Target, a bacterial non-specific serine/threonine protein kinase: MAKDILHVGGFTILRRIGTGARSTIYLATDDEDKTKVALKRVIFQRPEDLRIFEQVQTEFKVARRLDHPYIRKCHKLKKVRSMLKVKEMLLAMEYFDGKNLEDCPTLSLGDVLLVFRMIATALNAMHQQGYVHCDVKPNNILMSKSGSIKIIDLGQSCRIGTVKRRIQGTPDYIAPEQVRRKPLGPKTDIFNLGATMYWAMTGKHAPTLIPKKNKFGLPVTEPRRAPNEIKKRIPVGVSKLVMDCIEDDPANRPRNMMTVISRLDLMVHSILAAR

Starting design, a 94-residue minibinder: DEETLREVERLYRAGQRVIEEFRRRGITPETLRRFLNIQAKRGKLRAGAPSVELENFINDKMTELYHILFKLRILQGGAPPKSDDDAFPIGKRR

Structure prediction before any mutation:
Amino acid sequence: MAKDILHVGGFTILRRIGTGARSTIYLATDDEDKTKVALKRVIFQRPEDLRIFEQVQTEFKVARRLDHPYIRKCHKLKKVRSMLKVKEMLLAMEYFDGKNLEDCPTLSLGDVLLVFRMIATALNAMHQQGYVHCDVKPNNILMSKSGSIKIIDLGQSCRIGTVKRRIQGTPDYIAPEQVRRKPLGPKTDIFNLGATMYWAMTGKHAPTLIPKKNKFGLPVTEPRRAPNEIKKRIPVGVSKLVMDCIEDDPANRPRNMMTVISRLDLMVHSILAAR
Amino acid sequence: DEETLREVERLYRAGQRVIEEFRRRGITPETLRRFLNIQAKRGKLRAGAPSVELENFINDKMTELYHILFKLRILQGGAPPKSDDDAFPIGKRR
């Protein structure tokens, strides 16, 4: 019955707040200190789930090395065993009362740029610590009603220079080097950020090396359009920043995230100061 | 409501503190504009950069200031989009 209280690994489950392909996120309390947490639970069912266990461990390890107000903290990783075999992983994370960007209200251009300026700042902090997020997208960015921001889901994060064994990333936001399994770096996150900005400004997905599909599930090729070709009120400088970020060759993208931040700052100043 | 007003007041005071930190360092609006222009073009130029310490200070304080501005705009209702071309779809799409 719905009155059954679920206790797992020292946590009391209050309710489900999210679902991934192989994981569930709960609102829970830590039985030790009664604090509220977001609890990611992964139950081992198949040999392929070892990769998800690796991602959860990576998320914990990377998040623990970062101390940034816009990156969600991880508190504990618990392994639940049966007969010496790990059957579950429980990752306790900072609870953040916010919605992913796909679920947020529409904003003015200036406010969109401010949101991405804050996201870029968090990514820059990761890069300064030698890490790449590798999965920046609207669903991995939370915003509260008061405008606080958290980047989440560090499970695909890696050291700068890593070559992944498999193609990893979200098809609509994935950088060419992720598809080609080349060394990953800060410019990988710049591409993912640019694809996210493209979506935020136009409502459409930027082209990537993974073909988009139509409503019947069949691959299509769409023409490459700049944001200001879709929405004419977007200033040419903003549109160019986005298109520079999603250049196929990393050498043609902005040099680093600080360059992106500074270009955003100039644009925000221009747009908001005109008021 | 009272909690919102208190947060707005806190945000204004925090913004004033950031501005005062710039003043103590002698960093003017023109200096900031010049710094941002140089940083925006660094991928195309090989010119020398300001010291790492000054760069980090400016970027940290600009981050603080822009986040304060964003929160104030959110909490005070922000300017609504004037037309569909001004509305940007952070949020669900069709």

Binder helix 3 lies across target L114, R117 and M118, helix 2 meets target S262 and L266, and the C-terminal loop reaches target L107, M201 and R233. All structures and effects on binding are computed estimates rather than measurements. Residues belong to the binder unless marked as the target's, and the parent sequence is the best design so far.

## Mutant 1: P89F

Loop residue P89 only grazes target W199, A200 and their neighbors. Taken on its own, P89F is predicted to be binding-neutral and is not kept. F89 forms a backbone hydrogen bond with target A200, but G91 loses those to target L101 and C104, possibly an even trade.

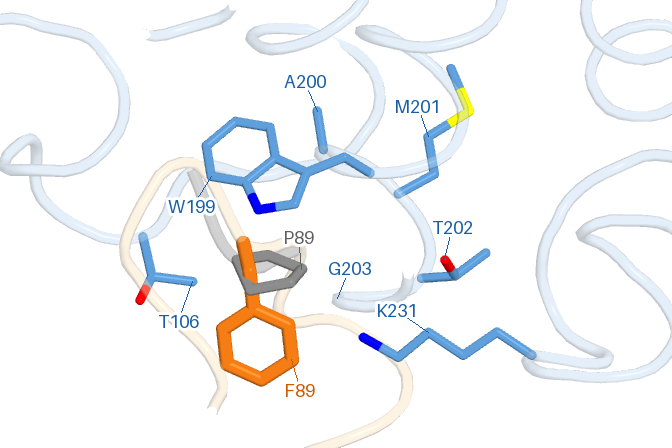
P89F near target W199, A200 and M201, with the old side chain gray, the new one orange and target residues blue. Only one of the repeated predictions is pictured each time, with dashes for its possible hydrogen bonds; the text follows the consensus of the predictions, so the two can differ.

## Mutant 2: F70H+K71L+F88V+I90L

In helix 3, F70 rests on target L114, V115 and M118, and K71 hydrogen-bonds to target S148. Loop residues F88 and I90 cover target L109 and L101, respectively. Predicted affinity falls sharply, and the parent sequence stays. No reliable pose emerges. Replacing F70 with polar histidine may weaken hydrophobic packing, but the four effects cannot be separated.

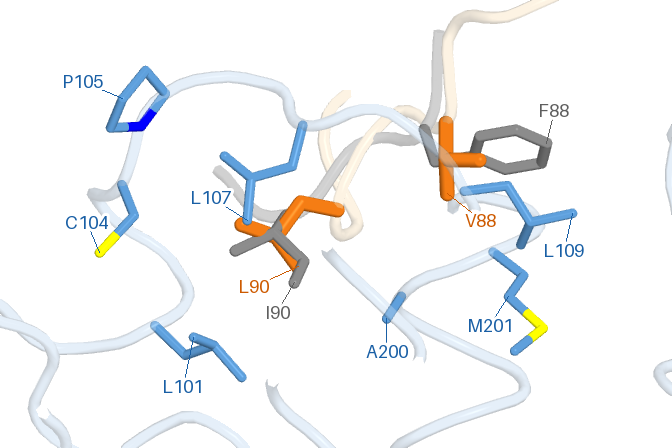
F88V and I90L near target L101, L107, L109 and M201.

## Mutant 3: P80Y

Loop residue P80 has no lasting target contact. In the modelled complex, P80Y binds more favorably and becomes the parent sequence. Y80 lies against target P105 and L107, while A79 gains a backbone hydrogen bond to target S108. The ring probably helps seat this stretch by covering nonpolar surface.

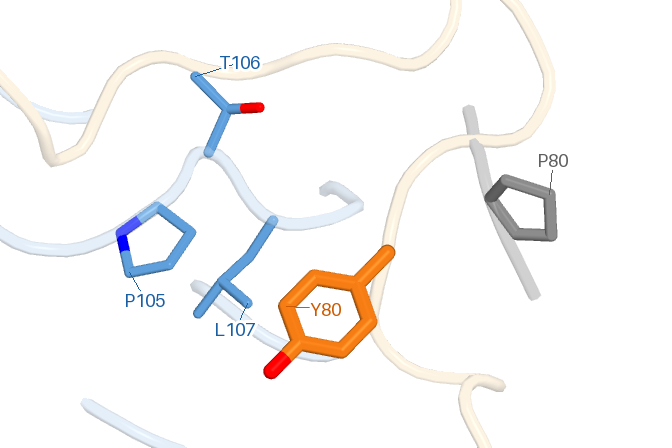
P80Y beside target P105, T106 and L107.

## Mutant 4: P50K+G78T+F88Y+P89F

Among these loop residues, P50 makes no stable contact, G78 grazes target D111, F88 meets target L109 and M201, and P89 touches target A200. Together, the changes are predicted to favor binding, and all are kept. Y88 adds target S108 and V112, and F89 nestles among target L101, L107, V112, V115 and W199; K50 and T78 gain nothing. Filling this hydrophobic pocket is a plausible cause, although P89F alone is neutral in the starting design and no single change can be credited.

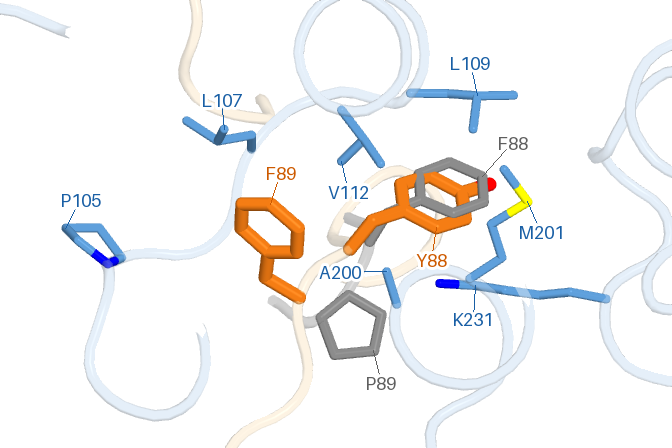
F88Y and P89F among target L107, L109, V112 and A200.

## Mutant 5: S83D

Loop residue S83 has no regular partner on the target. Predicted affinity for S83D stays about the same, so the parent sequence is retained. D83 forms a salt bridge with target R233, while Y80 leaves target P105. The cost of taking both charges out of water may offset their attraction.

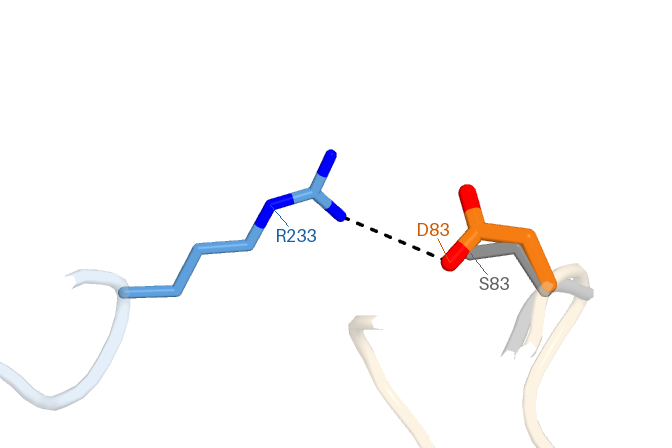
S83D beside target R233.

## Mutant 6: R42L+S83D

R42 in helix 2 makes a backbone hydrogen bond to target R255, and S83 remains unengaged. In the modelled complex, this mutant binds far more favorably, and both changes carry forward. D83 again pairs with target R233. L42 has no stable contact, but L36 moves from target D265 and L266 to target H269 and L272, and L32 also reaches that leucine. Since S83D alone is neutral, R42L seems decisive, alone or with D83, perhaps by letting helix 2 settle differently.

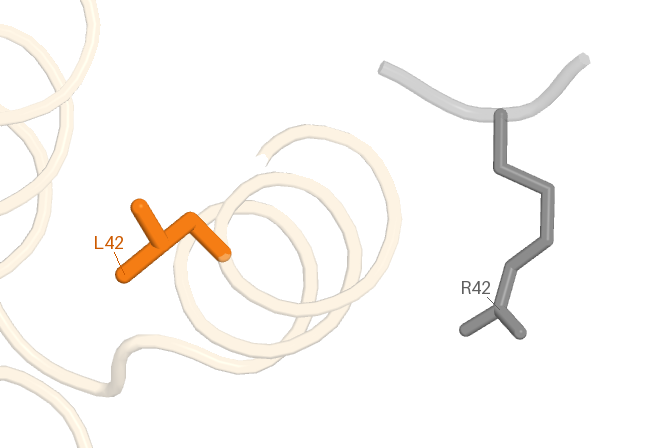
R42L, with the old binder laid onto the new pose and no target residue close enough to draw.

## Mutant 7: Y88V+F89I

Y88 spans target L109, M201 and I234, and F89 occupies the hydrophobic pocket. The pair of changes is predicted to be binding-neutral and is dropped. Both smaller residues lose packing but keep their backbone hydrogen bonds. I90 picks up target L101 and V112, which may compensate.

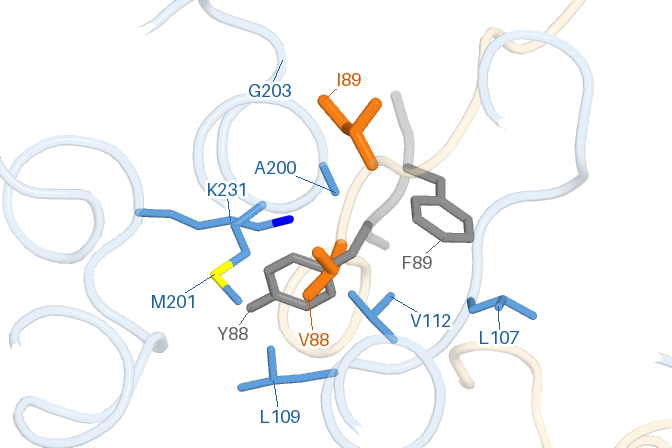
Y88V+F89I near target L107, V112, A200 and M201.

## Mutant 8: T63D+H67K+P81A+Y88V

In helix 3, T63 hydrogen-bonds to target R117 and H67 to target Y70; in the loop, P81 and Y88 both contact target L107. Predicted affinity is essentially unchanged, and the parent sequence stays. D63 gains a salt bridge to target R117 and A81 a backbone hydrogen bond to target T106. K67 and V88 lack their predecessors' hydrogen bonds, so gains and losses may cancel.

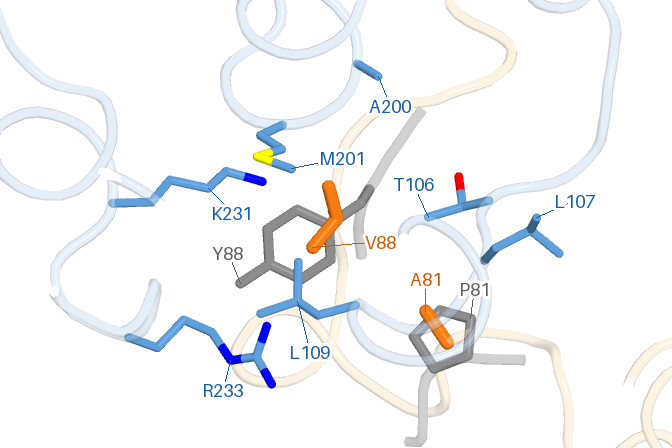
Y88V and P81A near target T106, L107, L109 and M201.

## Mutant 9: E55V+H67F

In helix 3, E55 touches target M258, and H67 hydrogen-bonds to target Y70 and G147. The mutant is modelled to bind about as favorably as the parent sequence and is set aside. V55 preserves its contact, and F67 lies against target Y70, M118 and S148. Packing may therefore matter more than hydrogen bonding at position 67.

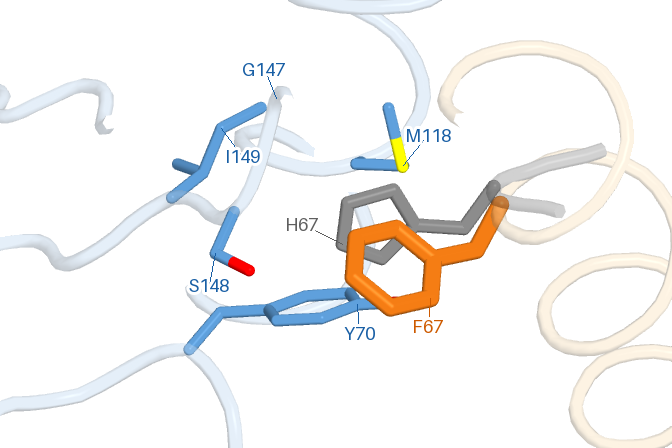
H67F among target Y70, M118, G147 and S148.

## Mutant 10: M62F+Y66H

In helix 3, M62 brushes target R117 and D265, while Y66 rests on target L114, R117 and V268. Taken together, the changes are predicted to be neutral and are not adopted. F62 engages both its neighbors more fully, possibly making up for the smaller H66 losing target V268.

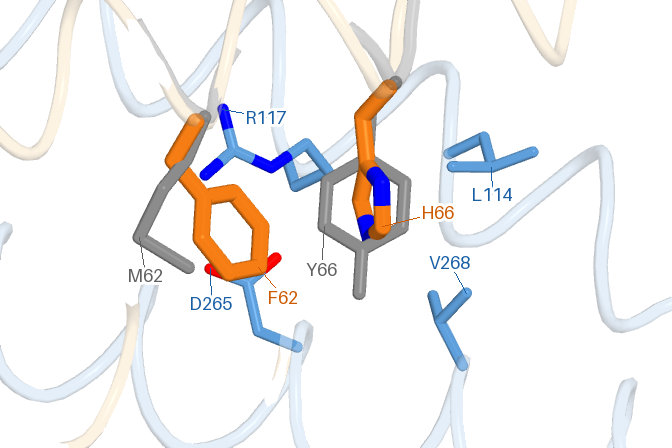
M62F+Y66H near target L114, R117, D265 and V268.

## Mutant 11: R33D+D60Y+Y80K+D85R

R33 in helix 2 has no stable contact, D60 in helix 3 grazes target T121, and loop residues Y80 and D85 touch target L107 and R233, respectively. Predicted affinity holds level, leaving the parent sequence in place. D33 and Y60 are unengaged, K80 only skims target S108, and R85 brings positive charge beside target R233, which loses its bridge to D83. The contacts do not explain why this is tolerated.

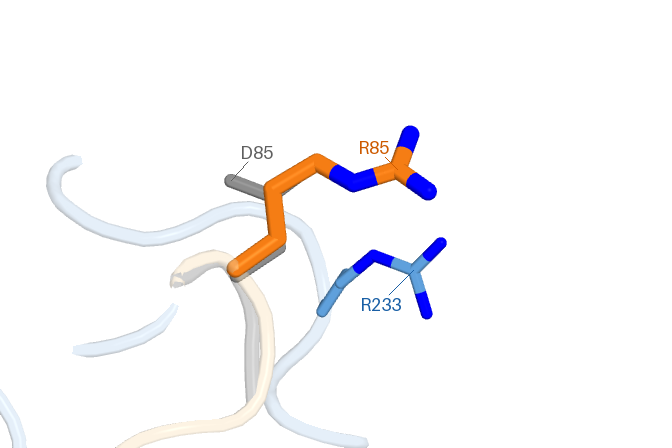
D85R beside target R233.

## Mutant 12: E55T+D86E

E55 contacts target M258, and loop residue D86 forms a salt bridge with target R275. In the modelled complex, the mutant binds about as well as the parent sequence, which is retained. T55 keeps its contact, whereas E86 loses the bridge. New packing of I90 against target L101 and V115 may balance the loss.

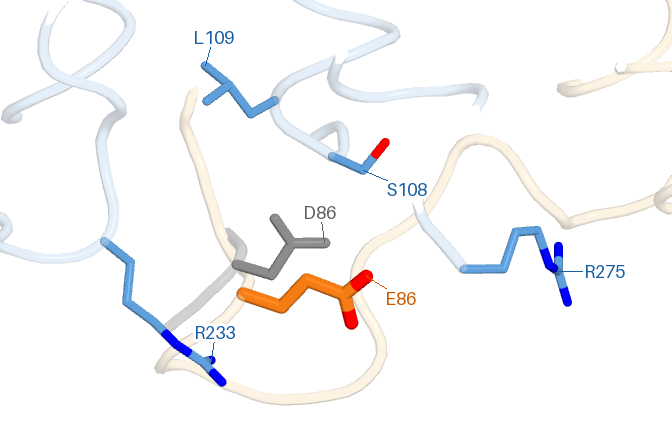
D86E near target S108, L109, R233 and R275.

## Mutant 13: L36K+I90T

L36 in helix 2 sits against target H269, L272 and A273, and loop residue I90 touches target G203. Together, these changes are predicted to disfavor binding strongly and are discarded. K36 instead hydrogen-bonds to the backbone of target R275, L32 loses target L272, and T90 makes only glancing contact. Placing a charge on a largely nonpolar patch is a likely cause, though I90T may contribute.

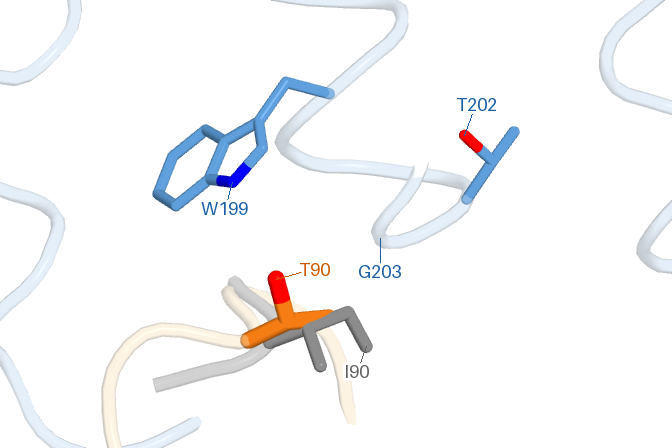
I90T near target W199, T202 and G203.

## Mutant 14: Y88I

Y88 contacts target L109, V112 and M201, among others, and shares a backbone hydrogen bond with target L107. Predicted affinity for Y88I stays about the same, and it is not kept. I88 loses that bond but retains those three contacts, suggesting that an aromatic ring is dispensable here.

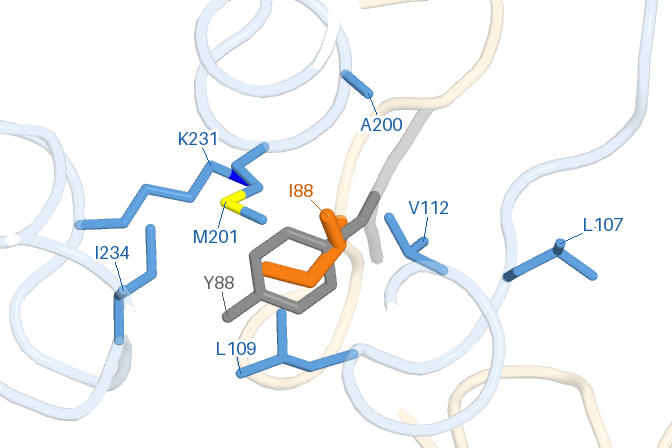
Y88I among target L107, L109, V112 and M201.

## Final design and target preferences

The best design is mutant 6, which carries R42L+P50K+G78T+P80Y+S83D+F88Y+P89F and is predicted to bind far better than the start, with a confidently modelled interface.

Final sequence: DEETLREVERLYRAGQRVIEEFRRRGITPETLRRFLNIQAKLGKLRAGAKSVELENFINDKMTELYHILFKLRILQGTAYPKDDDDAYFIGKRR

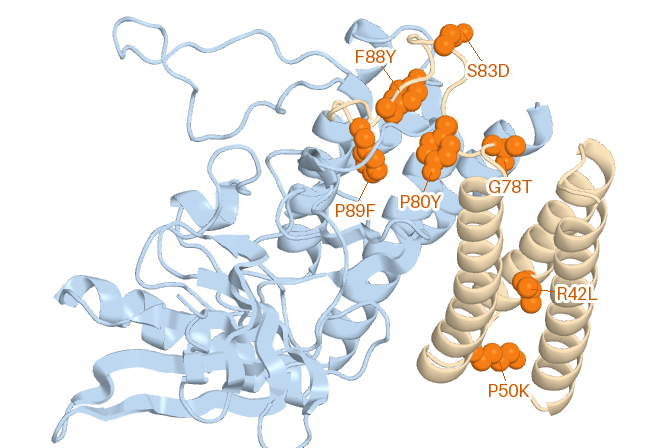
The final complex, with the target pale blue, the binder pale orange and side chains that differ from the start as orange spheres.

The predictions favor hydrophobic contact in three regions. In helix 2, L32 and L36 cover target L272, an arrangement that appears with leucine at position 42. In helix 3, F70 sits on target L114, V115 and M118, flanked by polar links from T63, K71 and R73 to target R117, S148 and D111, respectively. In the loop, tyrosine is favored over proline at position 80, although lysine is tolerated in combination. Position 88 accepts aromatic or branched nonpolar side chains, and F89, or I90 in its place, covers target L101 and V112.

Individual loop salt bridges appear to matter little. The combinations the predictions argue against put charged or polar residues at hydrophobic contacts: L36 together with I90, or F70 alongside changes at positions 71, 88 and 90.